The target is peptide deformylase from Deinococci: MILPIRLFGDPILRKISSPIQVFDDNLEVLATNMIETMYHYNGVGLAAPQIGLGKSIFIAIEPKDSEETQEQEDAKEPETIAEKREAFGILKEHVIINPKIVSRSGEALGLEGCLSLPALTAENVERAESIVLEFQNIKGQKETIAASGYFARIIQHEYDHLKGRLFFERLSLEQKKEFLETNRQDLAEFQREAKAMLKELKQKPQNFHIS

The starting design is a 77-residue minibinder: ETVHERWIRLALERMKQALLEGDFKEAERFYKSVMVQNLAALKAYLKRLLKDPELSPEQKRVAQRFLRSPRRDYVPM

Predicted starting complex, target first:
């Protein structure tokens, strides 16, 4: 099932997510729907607040360690998840529950966008170069990932969503001011759309059955 | 049309308008934005621009350059 993406201005994006305590079939259904939603929008990550759930779960794509592969001009657009995995050079999707970043080292500036701020990007988003992440998998078993580079950037972006933080908050003060002013009209429209979506959801509430 | 599809369409239209005005830096900004959010829509739109009589030869060369070199590290998070 493809879930609606919550936009900038929706209060859920500013809330601190609660831990997941019950690892059941409802959680597996949620993770499957989040993965499908992420792929539908060609994303490399998706956090539960972005689909209206204040719980500590996100999806993050691990890219293959690979040579850059030039895409053929005549290649058909990938439609299935399997086709998108191949076309985007994806090693696997990670379902990450109740995460804690326990170590950070190095610094990197990079380009980020967000499904909750459509068509907006910033080039100088500050992240740690390497991290160590502790988390639980879909069965509630504890796991650890050591990540660096782009994979570490994806994880930190999604982790910030669980803390109510958006990527432009990781810009320098000057670049954050420039981002907000340049995009003022688009951000205002996102806020109007978020309000309209919340009105519709009050008439047809979502229930994920996650404890 | 979803909210995301609408915003992608608007960004593509802004890219075209920037090309028509000769503002190639602004055109590149929108190109990168759509590349991050929907590379397939970007490629299809650029292919149509190469056949668009409103664009000058110089404007079409810029569009061709965009079409040839999408960066893979630009995907939405």
């Amino acid at each position: 099932m493809i879930l609606p993406i919550r936009l900038f201005g929706d209060p859920i994006l500013r809330k601190i997510s609660s831990p997941i305590q019950v690892f059941d079939d409802n959680l597996e259904v949620l993770a499957t729907n989040m993965i499908e939603t992420m792929y539908h929008y060609n994303g490399v990550g998706l956090a539960a607040p972005q689909i209206g759930l204040g719980k500590s779960i996100f999806i993050a794509i691990e890219p293959k360690d690979s040579e850059e592969t030039q895409e053929q001009e005549d290649a058909k657009e990938p439609e299935t998840i399997a086709e998108k995995r191949e076309a985007f050079g994806i090693l696997k999707e990670h379902v990450i529950i109740n995460p804690k970043i326990v170590s950070r080292s190095g610094e990197a500036l990079g380009l980020e966008g967000c499904l909750s701020l459509p068509a907006l990007t910033a080039e100088n988003v500050e992240r740690a170069e390497s991290i160590v992440l502790e988390f639980q998998n879909i069965k509630g078993q504890k796991e650890t990932i050591a990540a660096s580079g782009y994979f570490a950037r994806i994880i930190q972006h999604e982790y910030d969503h669980l803390k109510g933080r958006l990527f432009f908050e990781r810009l320098s003060l000057e670049q954050k001011k420039e981002f907000l002013e340049t995009n003022r009209q688009d951000l205002a429209e996102f806020q109007r759309e978020a309000k309209a979506m919340l009105k519709e959801l009050k008439q047809k509430p979502q229930n994920f059955h996650i404890s | 049309e979803t909210v995301h599809e609408r915003w992608i369409r608007l960004a593509l239209e802004r890219m075209k308008q920037a090309l028509l005005e000769g503002d190639f830096k602004e055109a590149e900004r929108f190109y990168k934005s759509v590349m991050v959010q929907n590379l397939a829509a970007l490629k299809a739109y650029l292919k149509r621009l190469l056949k668009d009589p409103e664009l000058s030869p110089e404007q079409k060369r810029v569009a061709q350059r965009f079409l040839r070199s999408p960066r893979r590290d630009y995907v939405p998070m």

The site centers on a target loop running from Gly113 to Thr121. The binder's first two helices lie against this loop, with helix 1 also reaching a target helix that carries Asp186, Glu189, Phe190 and Glu193. The binder's tail ends among target residues Tyr150, Ile154 and His157. All structures and binding effects here, however plausible, are computed predictions rather than measurements.

Each candidate is made from the best design so far, the parent sequence, and replaces it only by outranking it.

Against the target, D73I is predicted to perform on par with the parent sequence. The binder's loop residue Asp73 only grazes target Tyr150, and isoleucine finds no lasting partner, so little is at stake.

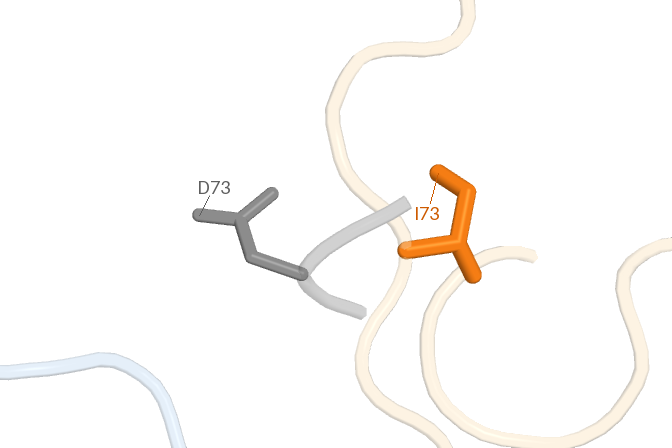
D73I, with the old side chain gray and the new one orange; target residues, blue in other close-ups, are too distant to draw. Each close-up shows one of several predicted models, with close polar atoms joined by dashes; only those that persist from model to model count as bonds in the text.

If I had to sum up the prediction for Q37H, it'd be far better. In binder helix 2, Gln37 rests against target Pro118 and Ala119. Histidine keeps both, reaches target Gly113 and Cys114, and hydrogen bonds to the backbone of Ala119 and Leu120. Its rigid ring, with two nitrogens, probably suits this loop's exposed backbone. Q37H is carried forward.

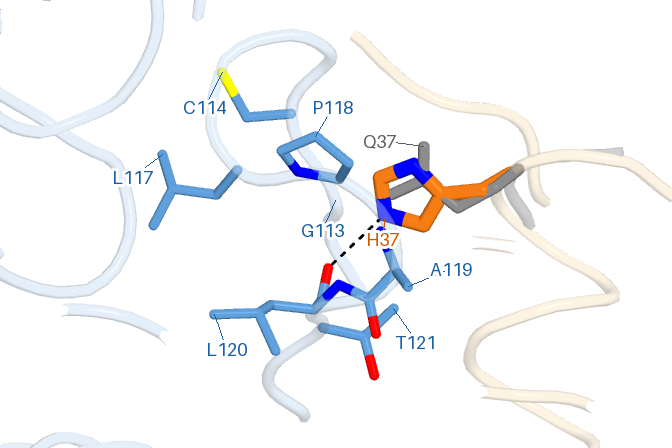
Q37H beside target Gly113, Cys114 and Leu117 through Thr121.

Under W7R/I8Q, predicted affinity goes down sharply. The binder's Trp7 spans target Pro118 and Phe190 and hydrogen bonds to Glu193. Arginine gives up Glu193 and forms salt bridges with target Asp186 and Glu189, while binder Arg14 loses its own bridge to Asp186. Next door, Gln8 drops isoleucine's contact with target Ala119. Either mutation could be responsible.

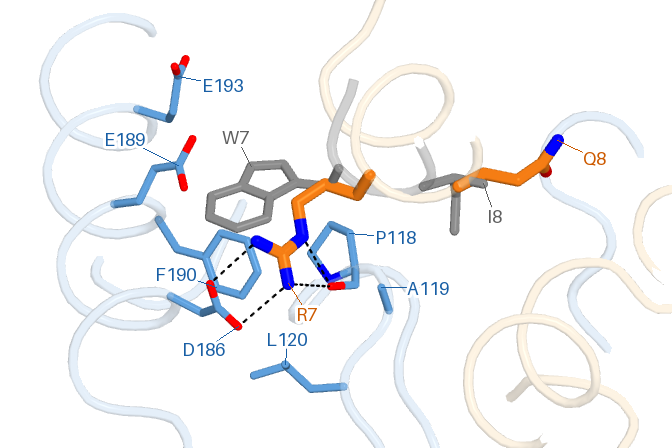
W7R/I8Q with target Pro118, Ala119, Asp186, Glu189, Phe190 and Glu193.

Relative to the parent sequence, K47A/R71L seems to leave modelled complex formation unaffected. Binder Lys47 loses a hydrogen bond to the backbone of target Glu73, and binder Arg71 loses a salt bridge to target Glu71. These links look dispensable, perhaps because water competes well for them.

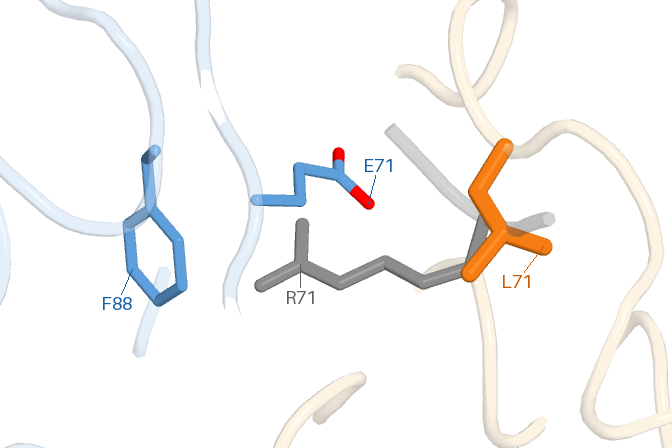
R71L near target Glu71 and Phe88.

The H4M candidate is predicted to bind far less strongly than the parent sequence. In binder helix 1, His4 nestles among target Ile5, Tyr41 and Pro118 and hydrogen bonds to the Leu115 backbone. Methionine occupies much the same spot but loses Ile5 and that bond, suggesting that nonpolar bulk alone is not enough here.

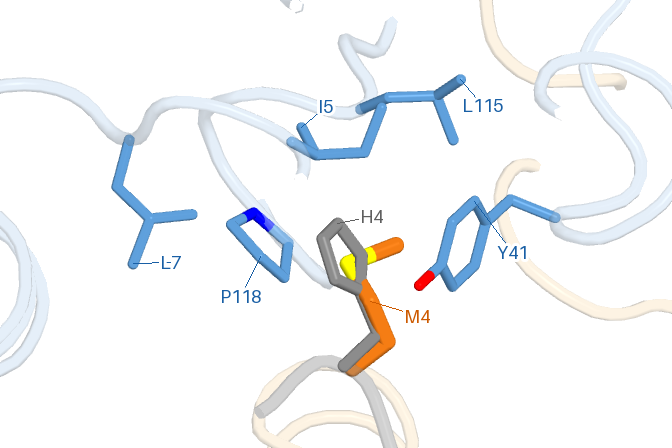
H4M among target Ile5, Leu7, Tyr41, Leu115 and Pro118.

S33R/R71H is expected to perform worse than the parent sequence. In binder helix 2, Ser33 hydrogen bonds to target Thr121 and the Ala119 backbone. Arginine lies across both and bonds to target Asn183 instead. Binder His71 swaps the salt bridge with target Glu71 for a backbone hydrogen bond. Since losing that bridge was tolerated earlier, position 33 is the likelier cause.

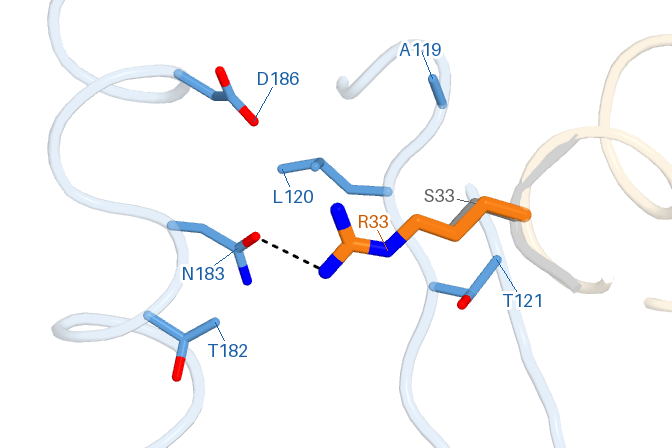
S33R with target Ala119, Thr121 and Asn183.

The computed verdict on S33L is far worse. Serine's two target partners, Ala119 and Thr121, cannot hydrogen bond to a leucine side chain, which may explain the drop. This candidate cannot be placed reliably on the target, so its new contacts are unknown.

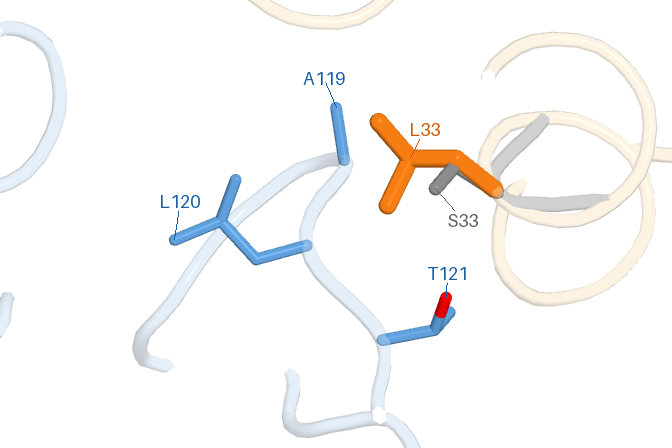
S33L laid onto the parent sequence's pose, beside target Ala119, Leu120 and Thr121.

Under R68L, predicted affinity holds steady. Arg68, in binder helix 4, forms a salt bridge with target Glu73, whereas leucine makes no consistent contact. This charge pair apparently contributes little.

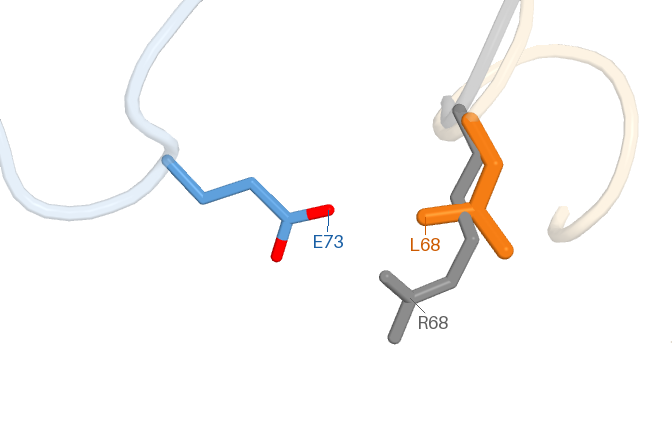
R68L near target Glu73.

Relative to the parent sequence, K32R seems to disfavor the modelled complex. Both side chains bridge from binder helix 2 to target Glu123, so the direct contact doesn't explain it. The bulkier arginine may shift the binder, since hydrogen bonds to target Thr121 and Glu193 disappear elsewhere.

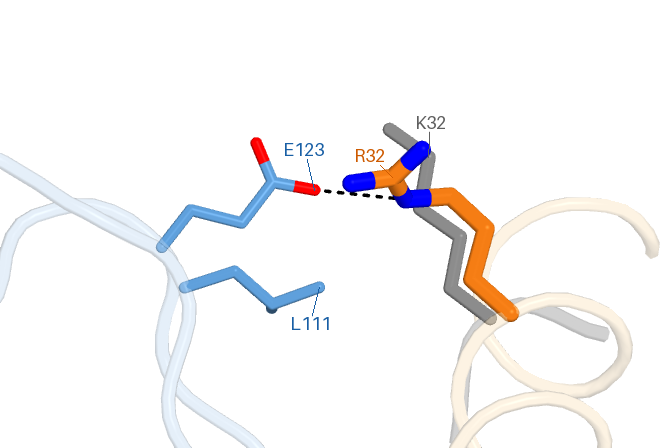
K32R with target Leu111 and Glu123.

The W7H candidate is predicted to bind more strongly than the parent sequence. Binder His7 keeps tryptophan's contacts with target Pro118, Glu189 and Phe190 and its hydrogen bond to Glu193, letting go only of Asp186. The smaller ring may fit more comfortably, though contacts also shift along the binder's tail and the cause is uncertain. W7H joins the parent sequence.

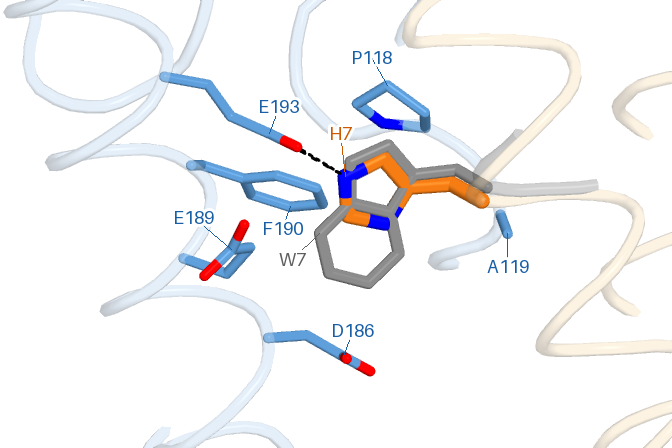
W7H with target Pro118, Asp186, Glu189, Phe190 and Glu193.

Against the target, I8E is expected to perform about as well as the parent sequence. Ile8, in binder helix 1, leans on target Ala119, which glutamate only brushes. That small nonpolar contact appears optional.

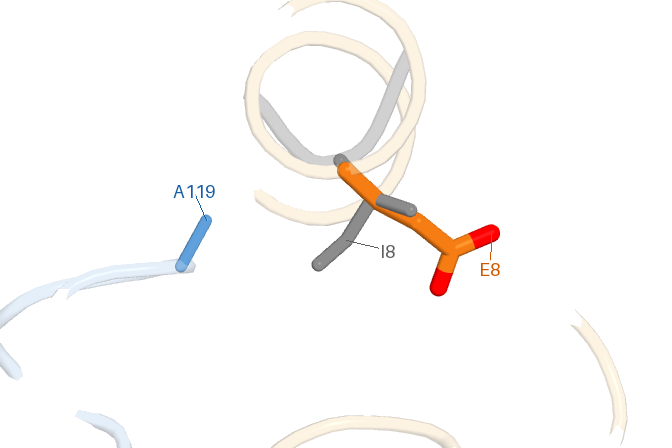
I8E beside target Ala119.

In a word, the prediction for R29K is neutral. Arg29, in binder helix 2, skims target Thr182 and Asn183. Lysine keeps the charge and a faint contact with Thr182, so little changes.

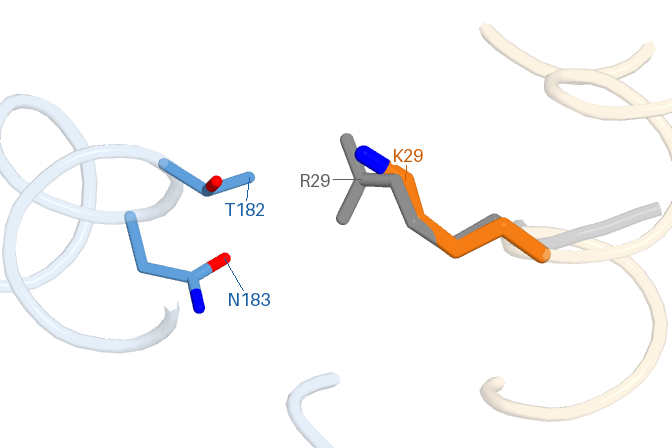
R29K near target Thr182 and Asn183.

Under H7I/I8Y, computed affinity goes down. Binder Ile7 still meets target Pro118 and Phe190 but loses Glu189 and the hydrogen bond to Glu193. Binder Tyr8 adds target Pro118 to the existing Ala119 contact. Losing the polar ring at position 7 is a plausible cause, though the mutations are not tested separately.

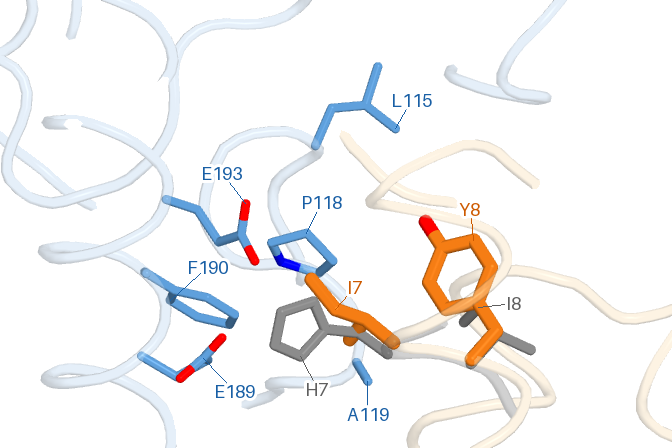
H7I/I8Y with target Pro118, Ala119, Glu189, Phe190 and Glu193.

Relative to the parent sequence, K32I/S33N is predicted to favor complex formation. Binder Ile32 trades the salt bridge with target Glu123 for nonpolar contact with Leu111. Binder Asn33 keeps serine's hydrogen bonds, adds one to the target's Thr121 backbone, and settles against Ala119 and Leu120. Either or both could supply the gain, and both are carried forward.

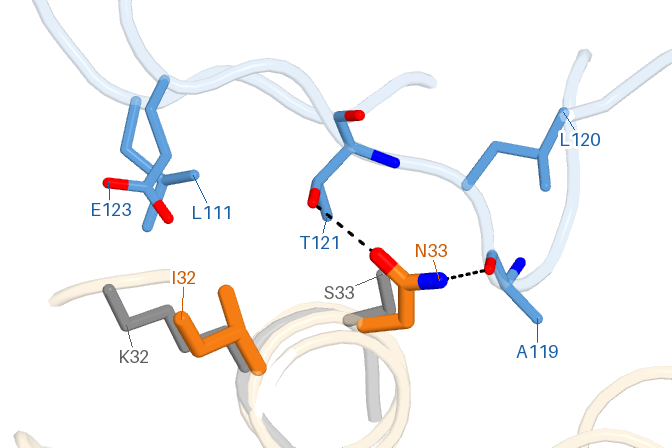
K32I/S33N with target Leu111, Ala119, Leu120, Thr121 and Glu123.

The R14K/P76S candidate is expected to bind about as strongly as the parent sequence. In binder helix 1, Lys14 preserves the salt bridge to target Asp186. In the tail, Ser76 keeps the backbone bond to target Val44 and replaces proline's packing against Gly43 and Leu115 with hydrogen bonds to the Cys114 and Leu115 backbone. It looks like an even trade.

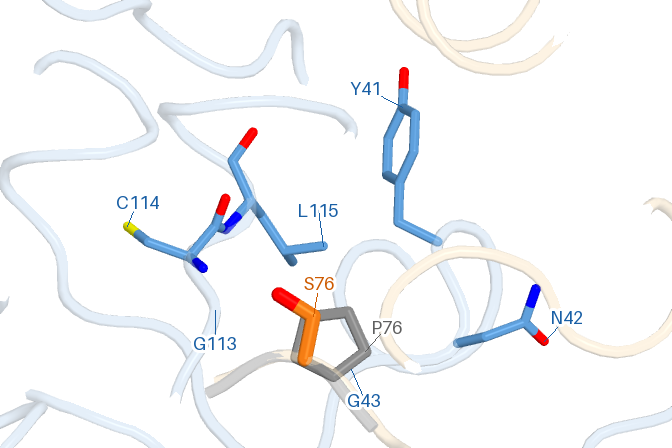
P76S beside target Gly43, Cys114 and Leu115.

Against the target, A11W/M77T is predicted to perform worse than the parent sequence. The binder's last residue, Met77, reaches target Glu112, Tyr150, Arg153, Ile154 and His157. Threonine retains only His157 of these, while gaining hydrogen bonds to it, Glu158 and the Leu115 backbone. In binder helix 1, Trp11 covers target Ala119 and Leu120, where alanine hardly made contact. Lost methionine packing or crowding by tryptophan could each explain the result.

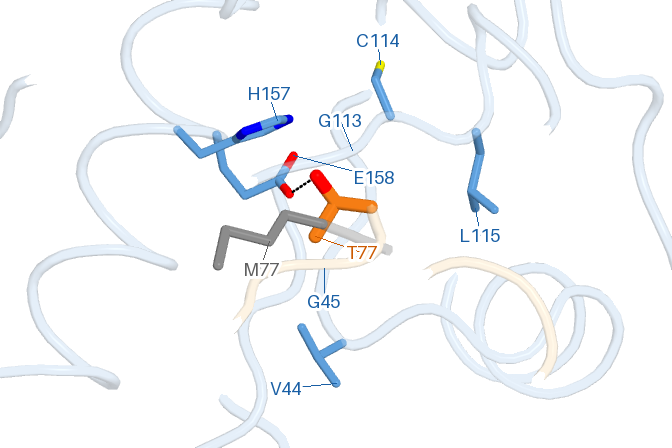
M77T among target Val44, Gly45, Gly113, Leu115, His157 and Glu158.

If I had to sum up the prediction for P70A/V75H in a word, it'd be better. Binder Val75 touches target Val44; histidine keeps that contact, adds Phe88 and hydrogen bonds to the Asn42 backbone. Binder position 70 has no lasting target contact before or after, but removing proline may let the loop settle differently, so neither mutation gets sole credit. Both are kept.

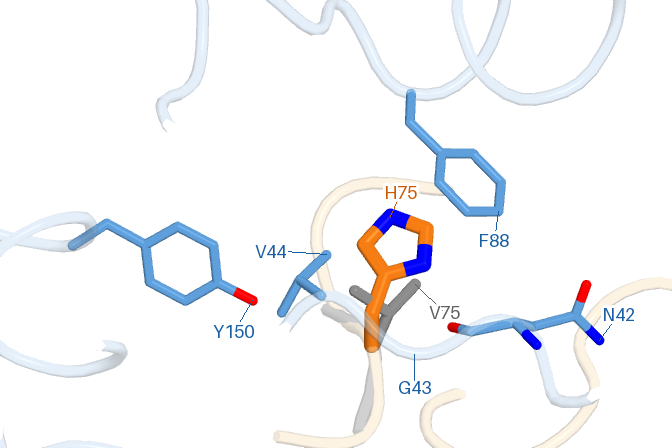
V75H with target Asn42, Val44 and Phe88.

The best design overall carries W7H/K32I/S33N/Q37H/P70A/V75H and is predicted to bind far better than the start, with a confidently modelled interface: ETVHERHIRLALERMKQALLEGDFKEAERFYINVMVHNLAALKAYLKRLLKDPELSPEQKRVAQRFLRSARRDYHPM

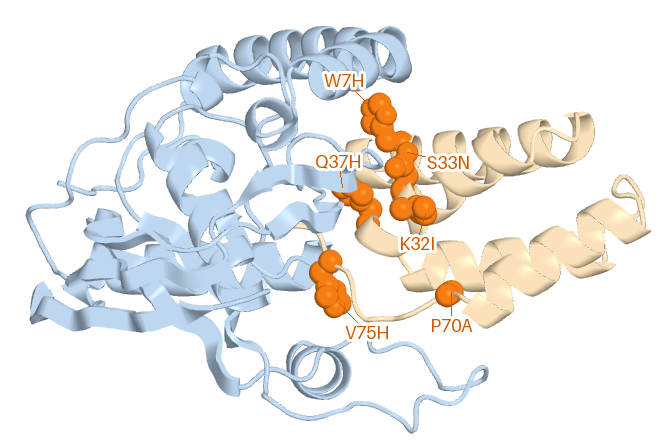
The final complex, with the target pale blue, the binder pale orange and side chains that differ from the start as orange spheres.

The predictions favor a binder that combines snug packing with hydrogen bonds to the target's central loop. That means histidine at binder positions 4 and 37 and a compact polar residue at 33, with asparagine there and isoleucine at 32 the best pairing tried. Binder position 7 prefers a ring that can hydrogen bond to target Glu193, histidine more than tryptophan. In the binder's tail, the favored arrangement has His75 together with Ala70, backbone bonds from positions 76 and 77 to target Val44 and Gly113, and methionine at the end.

The predictions argue against methionine at binder position 4, leucine at 33 and arginine at 32. Less certainly, because they come in pairs, they also disfavor arginine or isoleucine at 7, arginine at 33, and A11W/M77T. Binder positions 8, 29, 47, 68, 71 and 73 each tolerate at least one substitution, and the salt bridges to target Glu71 and Glu73 appear to add little.